# Nanobody substitutions at the surface of an SCP2 domain

A phenylalanine at the start of a helix, flanked by a proline and an arginine, marks the site examined on this SCP2 domain-containing protein from Bacillaceae. The site continues along a neighbouring strand to a second helix. All structures and outcomes described here were computed, and none was tested experimentally.

Target sequence: MQDKESVPRNKAYIDYRILRCTLMEQLAKSFIQELEQKQHVFQVLQNRRLTVHFHSEAEHLYLRIEDGRADVISPIECEMEIYGPKTTLTHLFQKKIKLRQLMKEQPIQIKGPFRSILLLETILYLGKN

Starting nanobody (VHH) sequence: EVQLVESGGGVVQPGRSLRLSCAASGFTFSDYRMHWVRQAPGKGLEWIGNIFDESYREYNPSLKSLVTISRDDSTNTLYLQMNSLRAEDTAIYYCARAMGYNYYGNFLLFINSWGKGTLVTVSS

In silico complex, binder last:
């Protein structure tokens, strides 16, 4: 009987797909999995769609959040842009801290309508375990 | 096209009150923080305050007791109520729309649209 860890084709396929993603993309996808288990959090959107461009030096991540789902998407012009150091931007997906509170500690700039920024803050905070 | 049009300025005697209005168009007014900023003759810009809604209202501490900022999202109108006006309140008053947020930044750095301003002269 084979050990599951000795089934290299499936394990190699998963590792290859993971290795093609940037760190920010990997962390965003992990956050999305957690967020989508918390369907009640999406209620704050009230049928609004959010699009966000995260930008750190040469690294870019585009995220769409809408009713019941969130997706890492291909580059588009987004209503919000967040710029800051890579380590700081990854904390948005990992730390249980509100966006504006994290901004007190780190140099982050956000462009976009204030309502969209407040909604994004709420989703990023409540969507994390 | 984003448009911000101030009105209600004019000559007013010291000690009186004045309410300025700003008509907004070309964007979803209720989604944005709005600011009042003034510039006295020969001086730099002075931030008065901002508003998003009743939960998100901020004022320049030196002006807090003299001004009230309000908005009516059903008419896309921003208001500035000024009380007990003094000669040093003579200035051009600007309505402005914020686009962004930076905790440590100068509020003026995130203003992306300005009105033409309305002149208030406080004079005997």
């Amino acid at each position: 009987m084979q050990d599951k860890e000795s089934v290299p084709r499936n394990k190699a396929y998963i590792d290859y797909r993971i290795l093609r993603c940037t760190l920010m993309e990997q962390l965003a996808k992990s956050f999305i999995q957690e967020l989508e288990q918390k369907q009640h959090v999406f209620q704050v959107l009230q049928n609004r769609r959010l699009t966000v461009h995260f930008h750190s030096e040469a690294e870019h991540l585009y995220l769409r959040i809408e009713d019941g789902r969130a997706d890492v998407i291909s580059p588009i012009e987004c209503e919000m842009e967040i710029y800051g150091p890579k380590t700081t931007l990854t904390h948005l997906f990992q730390k249980k801290i509100k966006l504006r509170q994290l901004m007190k500690e780190q140099p982050i700039q956000i462009k976009g309508p204030f309502r969209s920024i407040l909604l994004l803050e709420t989703i990023l905070y409540l969507g994390k375990n | 096209e984003v448009q911000l049009v101030e009105s209600g300025g004019g000559v007013v005697q010291p000690g009186r009150s004045l309410r300025l209005s700003c008509a907004a168009s070309g964007f979803t007014f209720s989604d944005y923080r709005m600011h009042w900023v003034r510039q006295a003759p020969g001086k730099g810009l002075e931030w008065i305050g901002n508003i998003f809604d009743e939960s998100y209202r901020e004022y320049n501490p030196s002006l807090k007791s003299l001004v009230t900022i309000s908005r009516d999202d059903s008419t896309n109108t921003l208001y500035l109520q000024m009380n007990s006006l003094r000669a040093e309140d003579t200035a051009i008053y600007y309505c402005a729309r914020a686009m962004g947020y930076n905790y440590y930044g100068n509020f003026l750095l995130f203003i992306n649209s300005w009105g033409k301003g309305t002149l208030v002269t406080v004079s005997s």

Residues are numbered sequentially along each chain, without an antibody numbering scheme. In the starting complex, the binder's CDR1 and CDR2 loops surrounded target F114 and R115, while CDR3 followed the target strand around I110 and reached M103 and K104. Each variant was built on the best design so far and compared with it.

## D31N

D31N, in CDR1, was predicted to impair binding severely and was not kept. Binder D31 had formed salt bridges with target R48 and R115, along with main-chain hydrogen bonds to F114 and R115. Asparagine has nearly the same shape but no charge, which suggests that pairing with the two arginines mattered. The variant could not be placed reliably on the target, so its contacts were unknown.

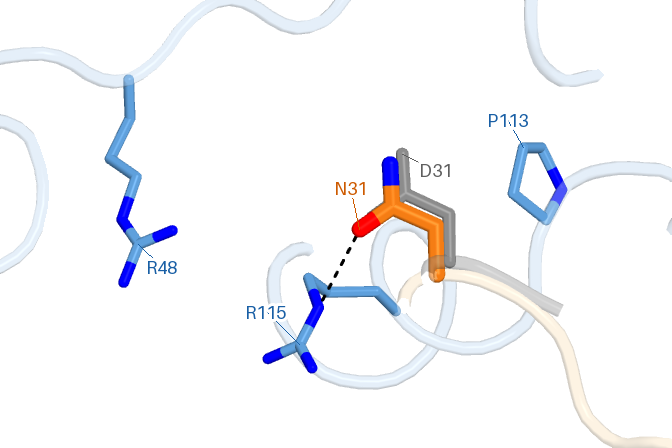
The D31N substitution beside target R48, P113 and R115, with the old side chain in gray, the new one in orange and target residues in blue. In every panel, a dashed line is a polar contact in that particular model; some don't hold up in repeat predictions, and the text doesn't count them.

## Y56K

Predicted affinity fell sharply with Y56K in CDR2, and the tyrosine stayed. It had hydrogen-bonded to target R100 and rested against F114 and L118, whereas the lysine variant had no dependable binding geometry. A positive charge probably suited neither the nearby arginine nor the hydrophobic patch that the ring had covered.

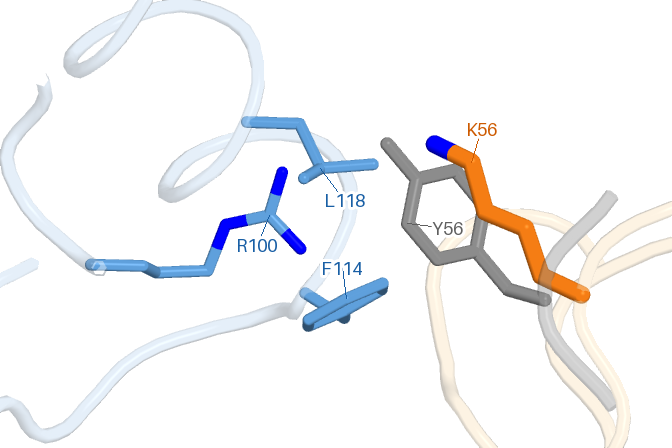
Y56K laid onto the earlier design's pose, with target R100, F114 and L118.

## F52Q

The F52Q variant was expected to be a much weaker binder and was set aside. Binder F52, also in CDR2, had lain against target F114, R115 and L118. With glutamine, the modelled complex was too uncertain to interpret. A flexible polar amide was presumably a poor replacement for a ring on this largely nonpolar face of the helix.

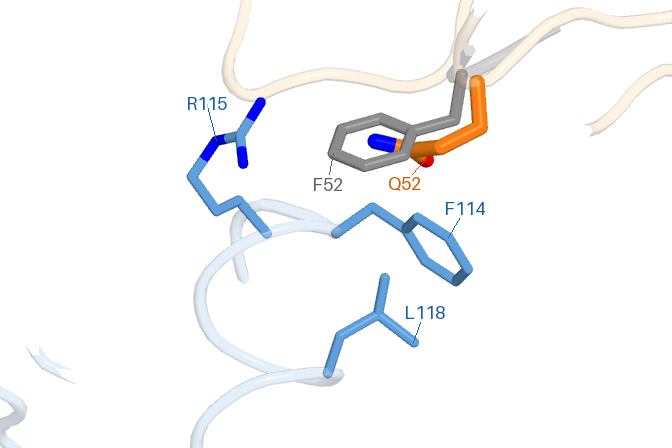
F52Q superimposed on the earlier design's pose, near target F114, R115 and L118.

## R33L

R33L in CDR1 was predicted to improve binding and was carried forward. Both arginine and leucine contacted target F114, so the likely benefit was a better chemical match: leucine can cover an aromatic ring without the cost of partly burying a charge. The gain came despite the loss of a main-chain hydrogen bond between binder G100 and target G112.

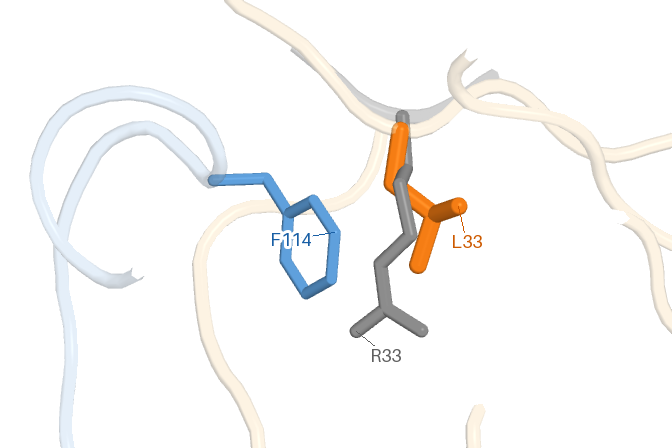
R33L next to target F114.

## Y32D+Y56L

Together, Y32D+Y56L were expected to reduce affinity greatly, and neither was retained. Binder Y32 had sat against target P113, whereas aspartate only grazed P113 and F114. Leucine at binder position 56 preserved the tyrosine's contact with target F114. Aromatic rings pair well with proline, making the loss at position 32 a plausible cause, but the two substitutions were not tested separately.

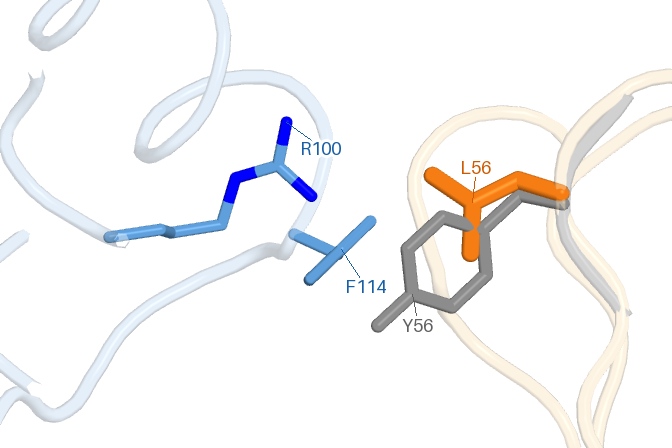
The Y56L substitution with target R100 and F114.

## F110S

With F110S in CDR3, predicted affinity rose, and the serine joined L33 in the best design so far. Binder F110 had touched target Q109, while serine made no lasting contact with the target.

Elsewhere, binder Y56 gained a hydrogen bond to target R100, binder G100 recovered its main-chain bond to target G112, and binder Y101 reached target F114. In exchange, Y101 lost its main-chain bond to target I110, and binder N102 and Y103 lost contact with target Q109 and M103, respectively. Removing a bulky ring may have let CDR3 settle more favorably.

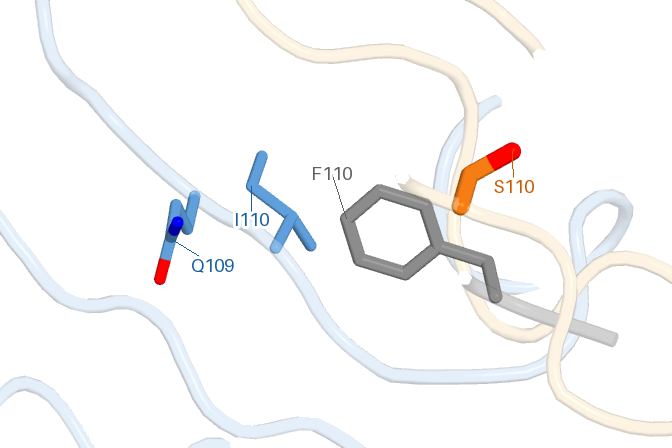
F110S near target Q109 and I110.

## M99N

M99N left predicted affinity essentially unchanged, so methionine remained at this CDR3 position. Asparagine kept the contact with target G112 and added a hydrogen bond to its backbone. Binder Y104 traded a bond to the backbone of target M103 for one to that of Q106, and binder Y56 lost its bond to target R100. These gains and losses may have cancelled out.

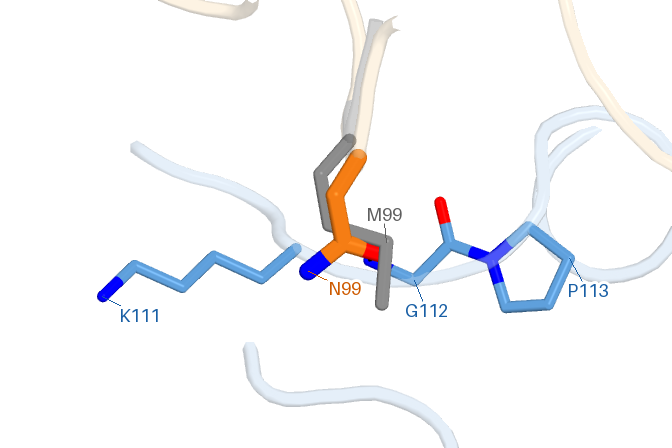
M99N alongside target K111, G112 and P113.

## G100F+N112D

The CDR3 pair G100F+N112D was expected to enhance affinity, and both substitutions were carried forward. Binder G100 had offered a main-chain hydrogen bond to target G112. Phenylalanine instead lay against target K111, whose long aliphatic stem can support a ring. Binder position 112 had no persistent target contact as either asparagine or aspartate.

Binder M99 took over the bond to target G112 and also met K111, while binder Y101 regained its main-chain bond to target I110. Target R100 lost its contacts with binder Y56 and Y101, and binder Y103 lost its packing against target I108. A closer fit along the strand could explain the gain, although neither substitution could be credited alone.

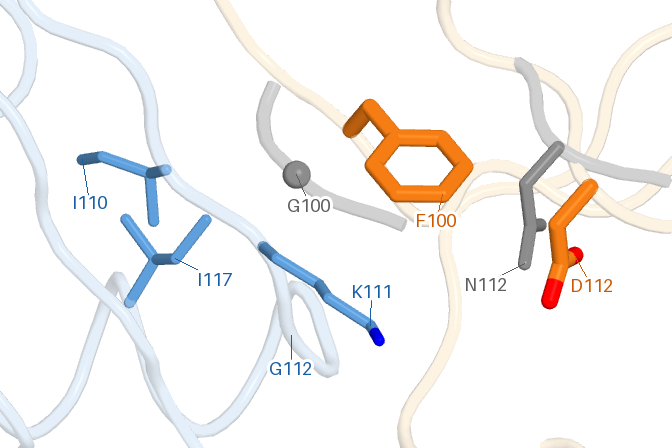
G100F+N112D with target I110, K111, G112 and I117.

## Y56F+Y103F

Y56F+Y103F was predicted to have little effect on binding, and both tyrosines stayed. Binder position 56 still contacted target F114. Binder Y103 had extended along target K104 through P107 and made a main-chain hydrogen bond to I108, whereas phenylalanine touched M103 and K104. Neither hydroxyl group appeared essential in this design.

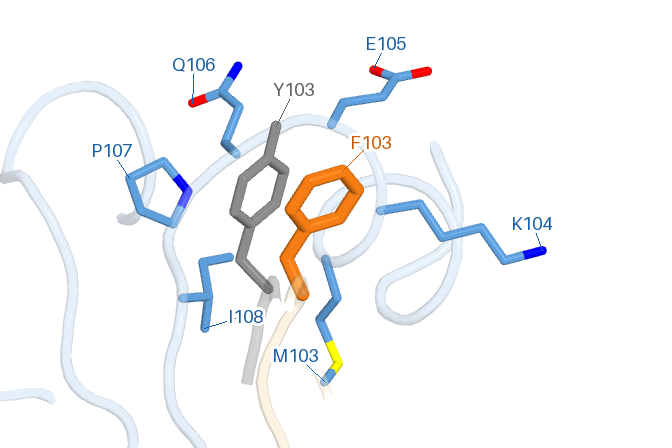
Y103F beside the target segment from M103 to I108.

## Y101V

Y101V was expected to give a weaker binder and was not adopted. Binder Y101 had spanned target M103, F114 and I117. Valine kept the main-chain bond to target I110 and touched M103, I110 and I117, but no longer reached F114. Binder Y103 also lost contact with target K104. The shorter side chain probably filled the hydrophobic space between the two helices less completely.

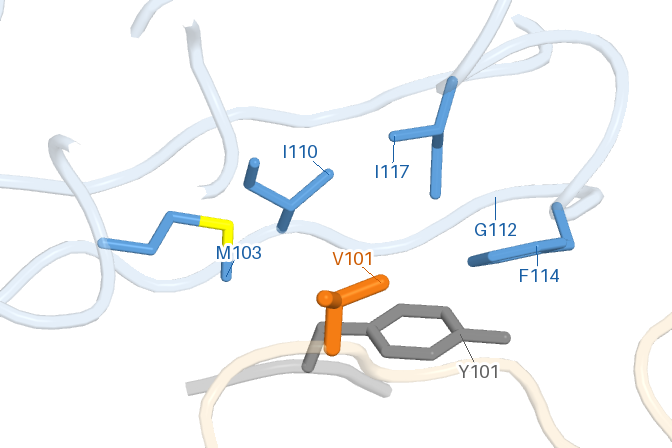
Y101V among target M103, I110, G112, F114 and I117.

## N102S

Predicted affinity held about level with N102S, which was not carried forward. Binder N102 had leaned on target Q109, while serine only brushed M103, I108 and Q109. The asparagine's contact therefore seemed to contribute little.

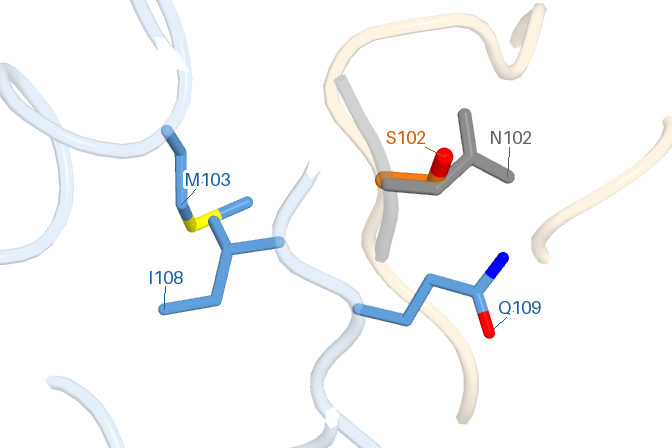
N102S near target M103, I108 and Q109.

## Y56F+N102D

The Y56F+N102D variant was expected to bind about as well as the best design so far and did not replace it. Binder position 56 stayed against target F114, and position 102 against target Q109. Both substitutions largely preserve shape, and the new negative charge formed no salt bridge, which may explain the neutral result.

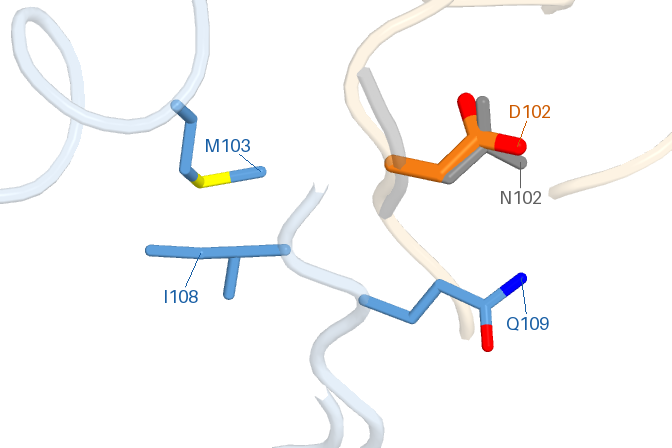
N102D with target M103, I108 and Q109.

## Y103V

Y103V made no appreciable difference to predicted binding, and tyrosine was retained. Valine contacted target M103 and K104, giving up the tyrosine's contacts with E105, Q106 and P107 and its main-chain bond to I108. Binder Y104 came against target P107, perhaps compensating. Despite its broad footprint, the ring at binder position 103 appeared dispensable.

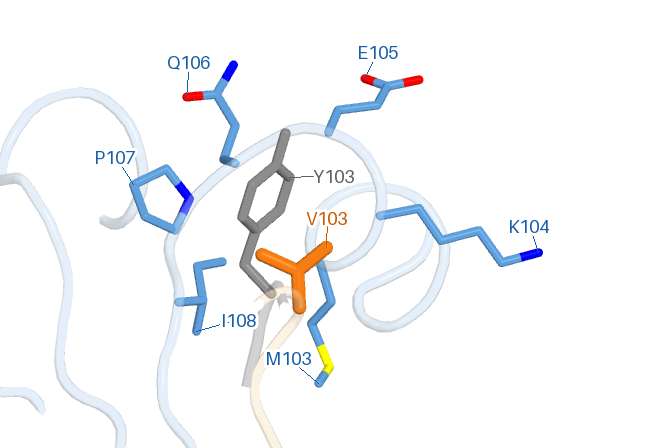
Y103V and target residues M103 through I108.

## Y32W+F52I

Y32W+F52I was predicted to impair binding, so the pair was dropped. Tryptophan at binder position 32 kept the contact with target P113 and added G112. Isoleucine at position 52 retained target F114 but lost R115 and L118.

Target R115 also lost its hydrogen bond to binder S30 and its salt bridge to D31, pairing with binder D53 instead. Binder Y101 and Y103 gained contacts with target I110 and M103, respectively. Disruption around R115 may have outweighed these additions, but it could not be assigned to either substitution.

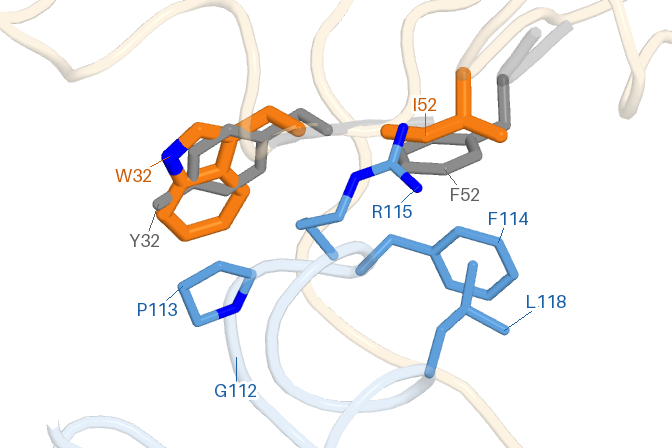
Y32W+F52I around target G112, P113, F114, R115 and L118.

## M99V

M99V was expected neither to enhance nor to reduce affinity noticeably, and methionine was kept. Valine no longer nestled against target G112 but preserved the main-chain bond to it and the contact with K111. Together with the earlier asparagine variant, this suggested that side-chain identity mattered little at binder position 99.

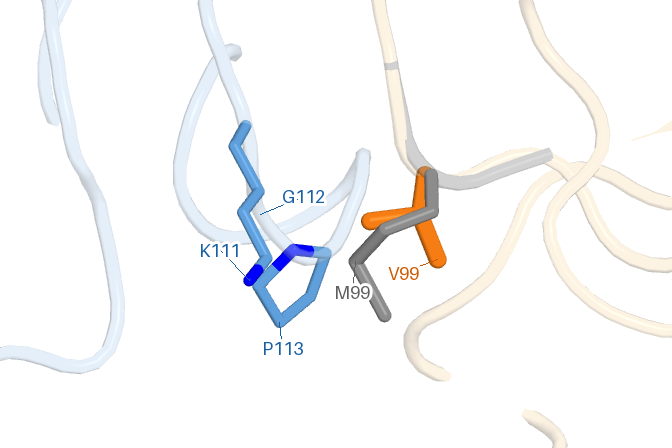
M99V beside target K111, G112 and P113.

## S30T+Y101G

Predicted affinity fell steeply with S30T+Y101G, and neither substitution was kept. Threonine preserved the backbone hydrogen bond from binder position 30 to target R115. Glycine at binder position 101 only skimmed target M103 and I110, losing the contacts with F114 and I117 and the main-chain bond to I110. Binder Y103 again lost contact with target K104. Removal of the ring, perhaps with added loop flexibility, was the likelier cause and agreed with Y101V, although a contribution from S30T was not excluded.

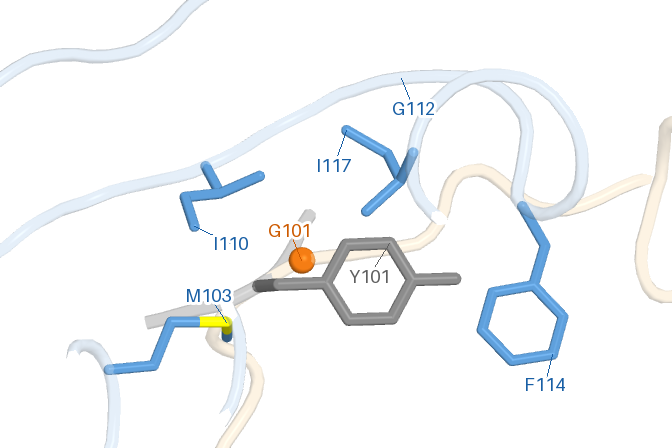
Y101G with target M103, I110, G112, F114 and I117.

## The final design and the target's preferences

The best design overall carried R33L+G100F+F110S+N112D. It was expected to be a much stronger binder than the starting nanobody, and its interface was modelled with confidence.

Final sequence: EVQLVESGGGVVQPGRSLRLSCAASGFTFSDYLMHWVRQAPGKGLEWIGNIFDESYREYNPSLKSLVTISRDDSTNTLYLQMNSLRAEDTAIYYCARAMFYNYYGNFLLSIDSWGKGTLVTVSS

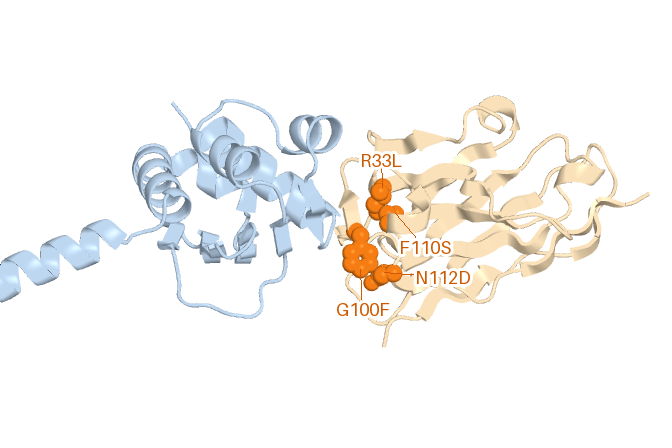
The whole final complex, with the target in pale blue, the binder in pale orange and side chains that differ from the start as orange spheres.

The predictions favored a binder that surrounds target F114 with nonpolar side chains and offers a negative charge to target R48 and R115. On the binder, this meant aspartate at position 31, leucine at 33, phenylalanine at 52, tyrosine or phenylalanine at 56, and a large ring at 101 to span target M103, F114 and I117. Tyrosine at binder position 32, against target P113, also appeared worth keeping, although it was only changed in pairs.

Along the target strand, the predictions favored main-chain hydrogen bonding from CDR3, serine over phenylalanine at binder position 110, and binder F100 together with D112. Binder positions 99, 102 and 103 tolerated the alternatives tried. The changes to avoid, on these predictions, were neutralizing binder D31, placing polar or charged side chains at 33, 52 or 56 in place of those covering target F114, and shrinking binder Y101.